# Designing a minibinder against an F5/8 type C domain

The target is an F5/8 type C domain-containing protein from Hyphomicrobiales: MGQVDHSSATSASAVSSLRAPDSDLALQTGPNAALRLLRNCVVTNSSGCHRYGYWNEQALFDGSPRTGWCTPSRKVRRVEFLEIDFGRTAAVCTMRLLSRTINPKAGFPGLVRILVPRDTGWEETAAIRTAPNDTDVWHQYEVPRAPTTRWRIEFDEIALRPEGKYFLQFMCLELYEAAQGVSS

The starting binder is a helical protein of 67 residues: MRLIFVIFEKLEGIIVSGDFSRETEIAYDKLMDVLIANEDNDSGIATEKEQELLNKLKALVKKELNQ

Backbone model:
Amino acid sequence: MGQVDHSSATSASAVSSLRAPDSDLALQTGPNAALRLLRNCVVTNSSGCHRYGYWNEQALFDGSPRTGWCTPSRKVRRVEFLEIDFGRTAAVCTMRLLSRTINPKAGFPGLVRILVPRDTGWEETAAIRTAPNDTDVWHQYEVPRAPTTRWRIEFDEIALRPEGKYFLQFMCLELYEAAQGVSS
Amino acid sequence: MRLIFVIFEKLEGIIVSGDFSRETEIAYDKLMDVLIANEDNDSGIATEKEQELLNKLKALVKKELNQ
Repeated sequence: MGQVDHSSATSASAVSSLRAPDSDLALQTGPNAALRLLRNCVVTNSSGCHRYGYWNEQALFDGSPRTGWCTPSRKVRRVEFLEIDFGRTAAVCTMRLLSRTINPKAGFPGLVRILVPRDTGWEETAAIRTAPNDTDVWHQYEVPRAPTTRWRIEFDEIALRPEGKYFLQFMCLELYEAAQGVSS
Repeated sequence: MRLIFVIFEKLEGIIVSGDFSRETEIAYDKLMDVLIANEDNDSGIATEKEQELLNKLKALVKKELNQ
């Protein structure tokens, strides 16, 4: 169960988020300076969604920390995933993720993998060992730039919940590329 | 459709659109976690735990709407 080099540098504990997800200009603090949020992301496939009305994959991108994606409840741990179309080619360099839970050691992935499309499937470009979750804490991850139109994100090693089940609950997901400011 | 989900969705709508106390947010999250954990229960009958958590959440919402 070793860490990959880039995942240890991007562990959530190192970056504990300090900003609301709904402002482009608020992205100019710290290592996120000169970043631009991808605004047209569409979830094209997933490992599934819990059946209740406010919980769907696309709600990750609506800017509300009170809505989001909740997976089906699983009796046996499994990898959960999203496949996301950016609507254009982008080289995402930073990902921010907001998860809400009343138990910081419950229902959070220990490992997050980022994959890009290849001729016959998906190629892993990052494997991130996560820090423990906490209530209303943004997790920020630096990822290798790999120009592409789509990502697959895999959430592995999901922590057991007190109810004896496995499921993820994320409120927001933000993908950022380098801003094309004065130097375009 | 389980009746408890209909009631929960109404409470969820109220809570999401308002400014409720931390205690109410915790009660909401706790009920949601149990409802999600039990989503494959097709009996239509709320468990004792679900009903207990729902009653607590309803009481908190009612109290705070009267403030």

The site consists mostly of target loops. Binder helix 1 lies against target Tyr52, Tyr54 and Arg66. Helix 2 crosses target Trp55, Arg100 and Ile102, then ends near His50, Ser73 and the stretch from Arg161 to Phe167.

All structures and binding outcomes here are computational predictions, not experimental measurements. Each trial mutates the reference, meaning the best binder so far.

## Along helices 1 and 2

Trial 1, p.Ala37Tyr, ranks lower than the starting design. Binder Ala37, late in helix 2, rests against target Glu163 and Lys165 and hydrogen bonds to Lys165 through its backbone. The model cannot place the tyrosine variant reliably, possibly because such a close approach leaves little room for a ring.

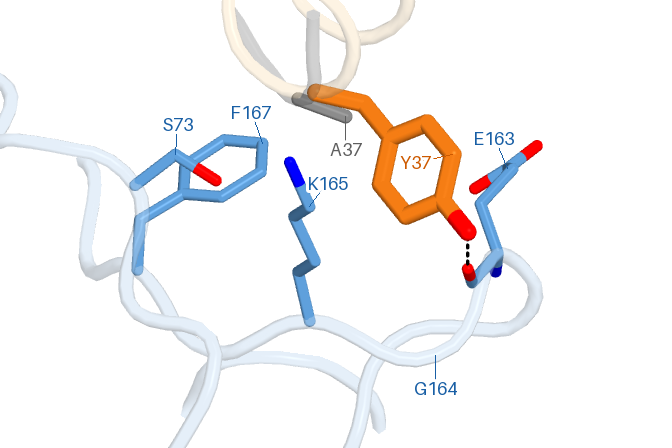
The p.Ala37Tyr site near target Glu163, Lys165 and Phe167, with the old side chain gray, the new one orange and target residues blue. In every panel, a dashed line is a polar contact in that particular model; the description keeps to bonds found in a majority of the models.

Trial 2 makes p.Glu12Met in helix 1, and the ranking is essentially unchanged. Glutamate lies against target Tyr54, while methionine also reaches Gly53. Binder Val16 meanwhile loses its packing against target Arg66, so contacts shift without a net benefit.

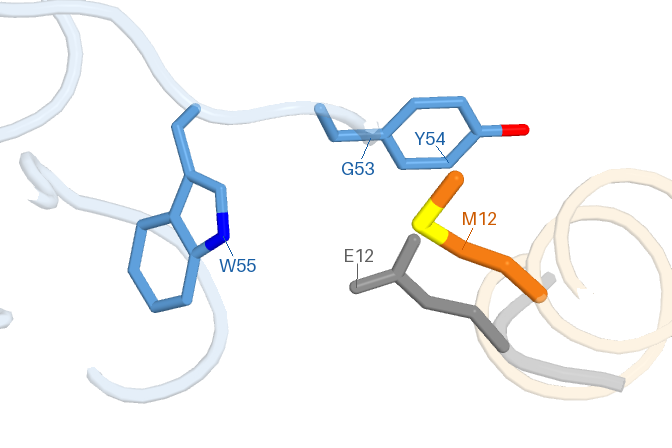
Mutation p.Glu12Met beside target Gly53, Tyr54 and Trp55.

In trial 3, p.Leu35Pro is expected to reduce affinity. Binder Leu35 has no lasting contact with the target, yet the variant has no dependable docking position. Proline lacks the backbone NH that helices need, so it may distort helix 2.

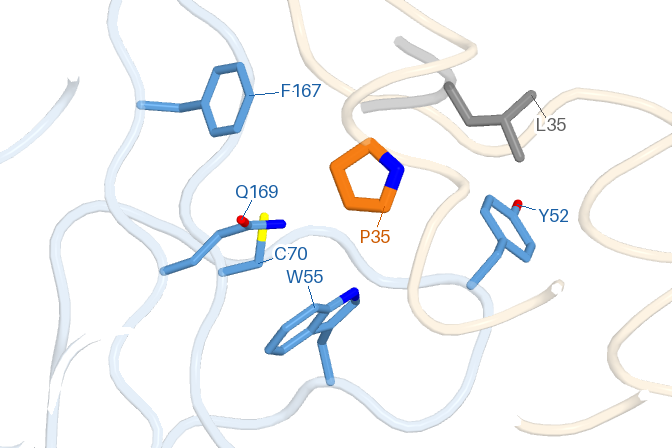
Mutation p.Leu35Pro, with target Tyr52, Trp55, Cys70 and Phe167.

Trial 4, p.Ala37Phe, is less likely to bind, by the model. Alanine's snug contact with target Glu163 and Lys165 gives way to an uncertain placement. Phenylalanine lacks tyrosine's hydroxyl, which points to bulk as their shared problem.

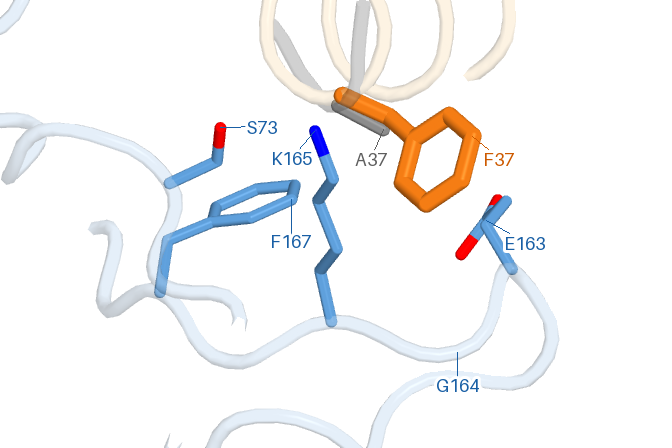
Mutation p.Ala37Phe near target Glu163, Lys165 and Phe167.

With p.Ile15Leu, trial 5 ranks about level with the reference. Binder Ile15 hydrogen bonds to target Arg66 through its backbone, whereas leucine makes no persistent contact, and binder Val16 again stops packing against Arg66. The contacts do not explain why these losses are tolerated.

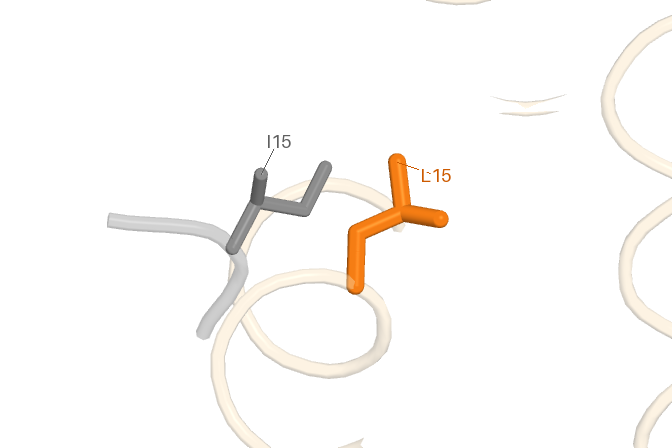
Mutation p.Ile15Leu, with no target residue near enough to draw.

Trial 6, p.Glu12Leu, leaves predicted affinity much the same. Leucine keeps glutamate's contact with target Tyr54 and adds Trp55, while binder Phe5 reaches target His50. Nonpolar side chains generally suit aromatic surfaces, but neither leucine nor methionine improves this position.

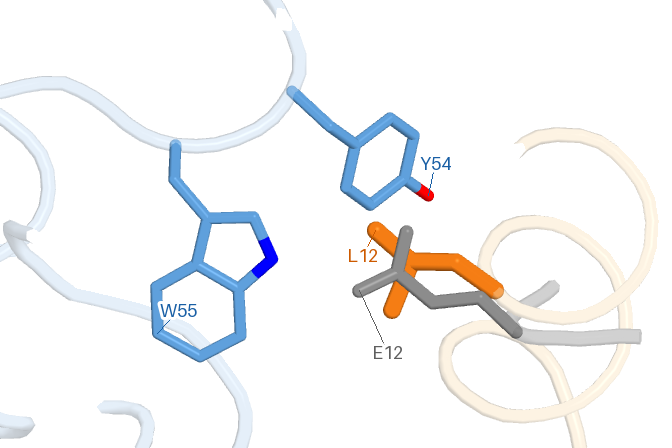
Mutation p.Glu12Leu beside target Tyr54 and Trp55.

Trial 7 combines p.Arg2Tyr, p.Glu12Trp, p.Glu25Tyr and p.Glu39His, and ranks lower. In the reference, binder Arg2 grazes target Tyr52, Glu12 meets Tyr54, and Glu25 forms salt bridges with Arg66 and Arg100. Binder Glu39, just past helix 2, hydrogen bonds to target His50 and the Ser73 backbone. The variant finds no trustworthy arrangement. Lost acidic groups or added bulk could be responsible, but no single mutation can be blamed.

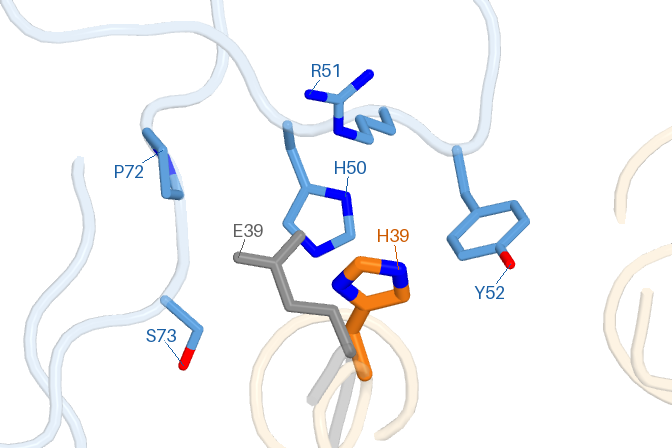
Mutation p.Glu39His among target His50, Pro72 and Ser73.

## Around target Arg100

Trial 8, p.Asp29Gln, is expected to enhance affinity and becomes the reference. Both side chains lie against target Arg100 and Ile102, and the backbone of binder Ile36 gains a hydrogen bond to target Ser73. The aspartate has no salt bridge to lose, and a longer, neutral amide may sit more comfortably beside nonpolar Ile102.

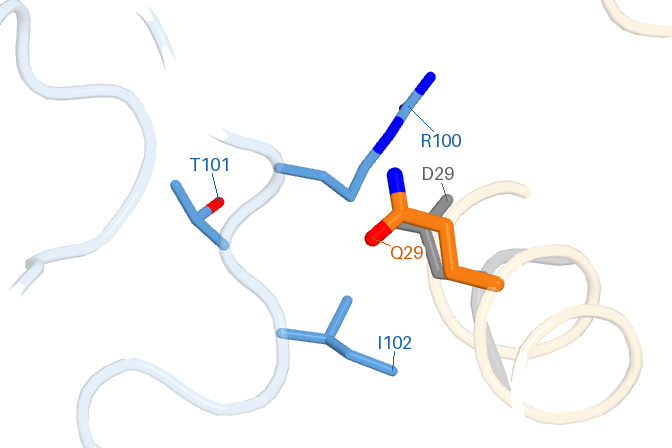
Mutation p.Asp29Gln beside target Arg100, Thr101 and Ile102.

Trial 9 adds p.Met32Gln, which ranks higher and is also kept. Glutamine preserves methionine's packing against target Trp55 and adds a hydrogen bond to Arg100. An amide on a flexible stem plausibly serves both neighbors, the ring and the charged group. Elsewhere, binder Asp33 gains contact with target Phe167, and the new bond from binder Ile36 to target Ser73 disappears.

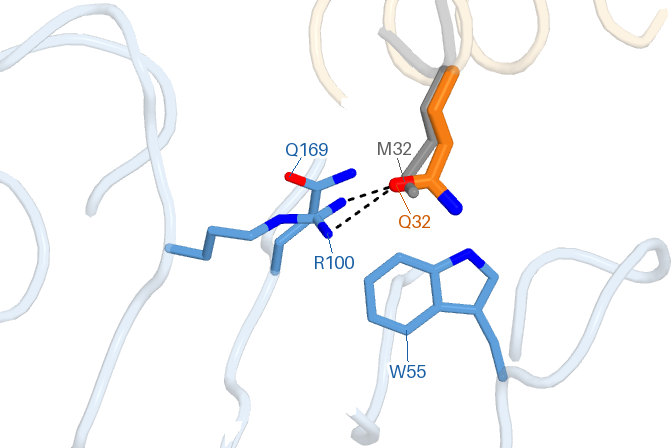
Mutation p.Met32Gln with target Trp55, Arg100 and Gln169.

## The target tyrosines and the face of helix 2

Trial 10 brings together p.Phe5Tyr, p.Gly13Asp, p.Val16Ile and p.Lys30Ala, and by the model it is more likely to bind. Binder Tyr5 keeps the contact with target Tyr52. Binder Asp13 hydrogen bonds to target Tyr54, which glycine only brushes. Where valine by now hardly reaches target Arg66, binder Ile16 bonds to it through the backbone and also leans on Tyr54.

On helix 2, binder Ala30 gives up most of lysine's contact with target Ile102, and binder Asp33 gains a salt bridge to target Arg100. Fuller engagement of Tyr54 may help, though the contributions cannot be separated. All four mutations enter the reference.

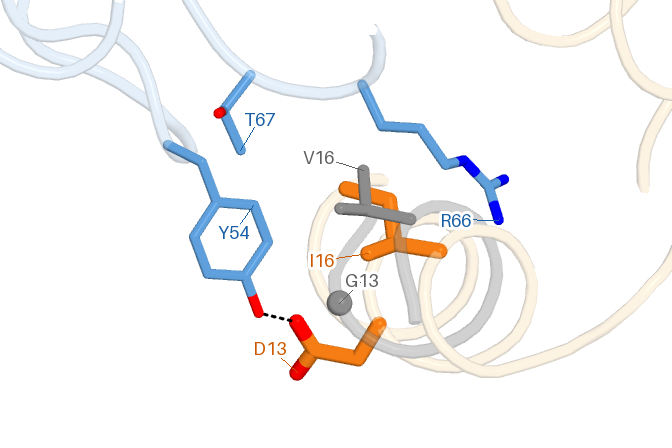
Mutations p.Val16Ile and p.Gly13Asp near target Tyr54, Arg66 and Thr67.

Trial 11, with p.Tyr5Val, p.Glu12Lys, p.Gln29Tyr and p.Asp33Ile, ranks far lower. In the reference, binder positions 5, 12 and 29 cover target Tyr52, Tyr54 and the Arg100–Ile102 pair, respectively. Binder Asp33 forms salt bridges with target Arg100 and Arg161 and a hydrogen bond with Gln169. The variant cannot be docked with any certainty. Isoleucine can make none of those polar bonds, making it a reasonable but unproven suspect.

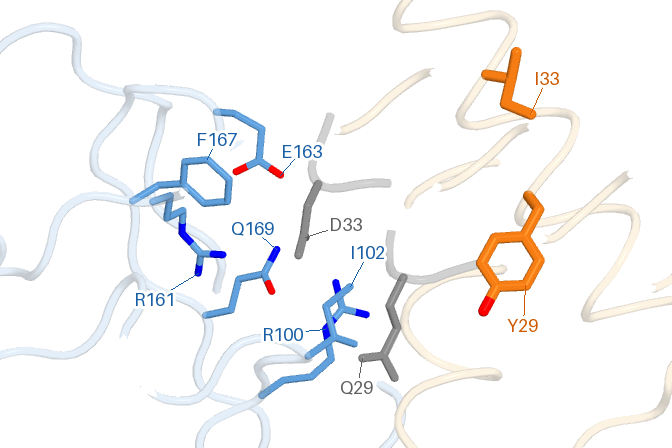
Mutations p.Asp33Ile and p.Gln29Tyr, laid onto the reference's pose, near target Arg100, Ile102, Arg161 and Gln169.

In trial 12, p.Ala37Gln is expected to reduce affinity sharply. Glutamine retains alanine's backbone bond to target Lys165, adds hydrogen bonds to the Glu163 side chain and backbone, and touches Phe167. However, packing against Lys165 is lost, as is that of binder Val34 against target Glu163. The new bonds would not suggest this result, but like both rings, glutamine may simply be too large here.

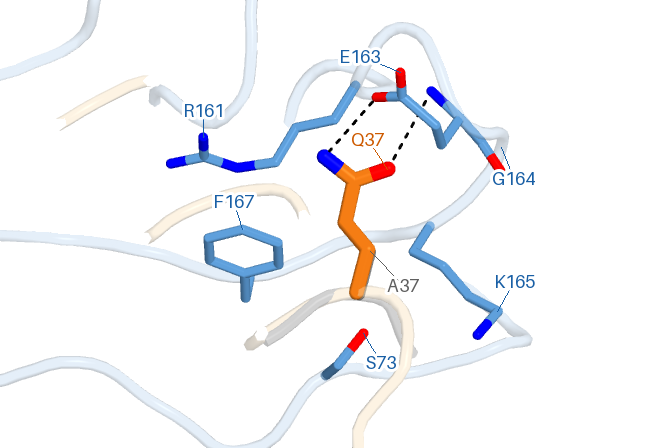
Mutation p.Ala37Gln among target Glu163, Lys165 and Phe167.

Trial 13 applies p.Gln29Met, p.Asp33Gly, p.Ala37Gln and p.Glu39Tyr, and is much less likely to bind, by the model. No credible complex emerges. The set removes the binder acids facing target Arg100, Arg161 and His50, and alters the contact with Ile102. It also includes Gln37, which is costly alone, so it says little about the other mutations.

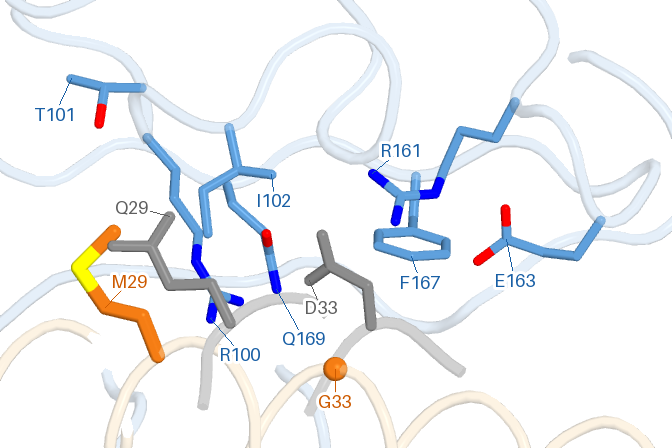
Mutations p.Gln29Met and p.Asp33Gly near target Arg100, Ile102, Arg161 and Gln169.

The mutations of trial 14, p.Met1Val, p.Tyr28Trp, p.Gln32Ile and p.Val34Asn, together rank far lower. Binder Val1 still meets target Tyr52, but Trp28 loses tyrosine's faint contact with Arg100. Binder Ile32 cannot hydrogen bond to target Arg100 and only skims Trp55 and Gln169, while binder Asn34 largely withdraws from target Glu163. The loss at position 32 fits trial 9, although it is not isolated here.

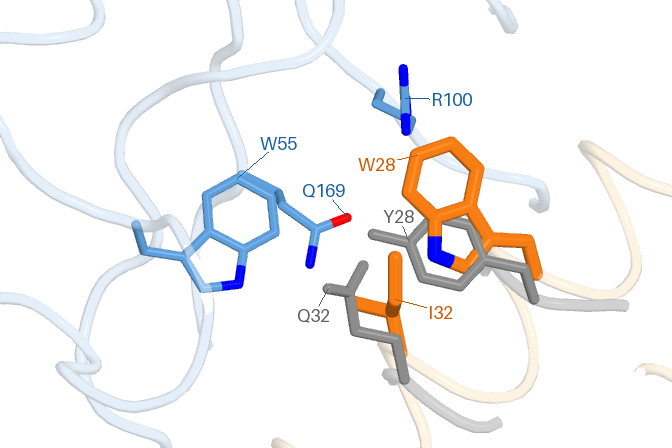
Mutations p.Gln32Ile and p.Tyr28Trp with target Trp55, Arg100 and Gln169.

## Away from the contact surface

Trial 15, p.Lys58Gln, makes no appreciable difference to the ranking. Neither side chain at this helix 3 position engages the target, which probably explains why the charge is dispensable.

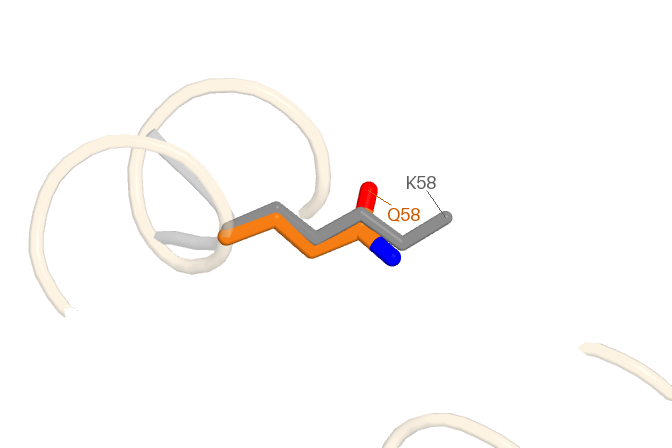
Mutation p.Lys58Gln, with no target residue within drawing range.

Predicted affinity holds steady with p.Asp19Lys in trial 16. In the loop after helix 1, neither aspartate nor lysine keeps contact with the target, so even reversing the charge seems to matter little.

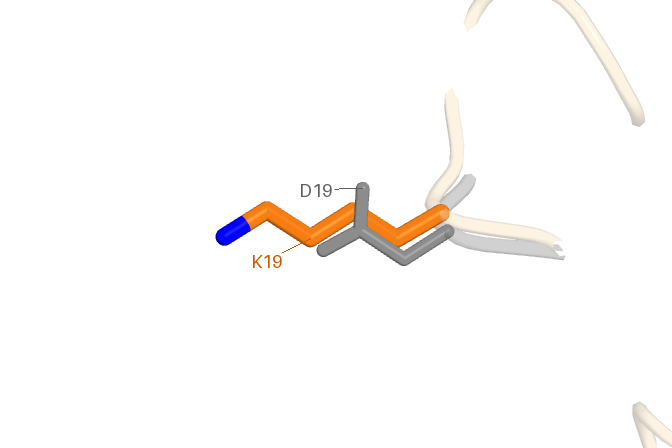
Mutation p.Asp19Lys, with no target residue close enough to show.

## The whole interface

The best design comes from trial 10: MRLIYVIFEKLEDIIISGDFSRETEIAYQALQDVLIANEDNDSGIATEKEQELLNKLKALVKKELNQ

It carries p.Phe5Tyr, p.Gly13Asp, p.Val16Ile, p.Asp29Gln, p.Lys30Ala and p.Met32Gln. It ranks far higher than the start, and its interface is predicted with confidence.

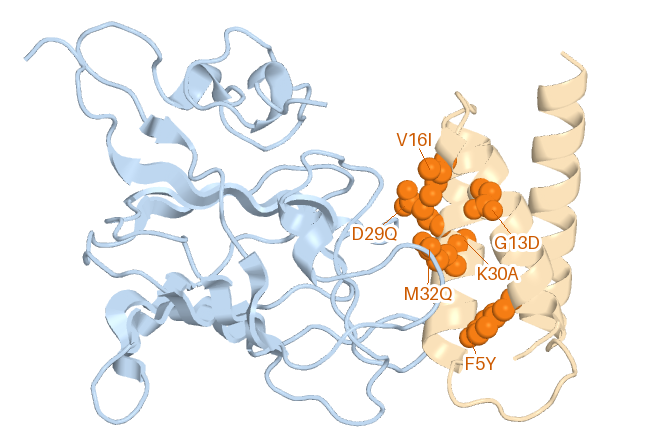
The final complex, with the target pale blue, the binder pale orange and side chains that differ from the start as orange spheres.

The predictions favor neutral, polar glutamines at binder positions 29 and 32, beside target Arg100, Ile102 and Trp55. Each is supported by a single-mutation trial. They also favor keeping small Ala37 against target Glu163 and Lys165.

Other preferences rest on modelled contacts and combined mutations. On the binder, they include acids at 33, for target Arg100 and Arg161, and at 39, for target His50 and Ser73. Nonpolar binder Val34 and Ile36 cover target Glu163 and the His50–Cys70–Phe167 patch, and binder Arg22 pairs with target Asp136. Helix 1 offers a ring at 5 for target Tyr52, with a hydrogen-bond acceptor at 13 and a branched nonpolar side chain at 16 for Tyr54. The nearby binder backbone engages target Arg66.

Binder positions 12, 15, 19 and 58 tolerate the single mutations tried. The predictions argue against enlarging Ala37, putting proline into helix 2, or replacing several polar anchors at once.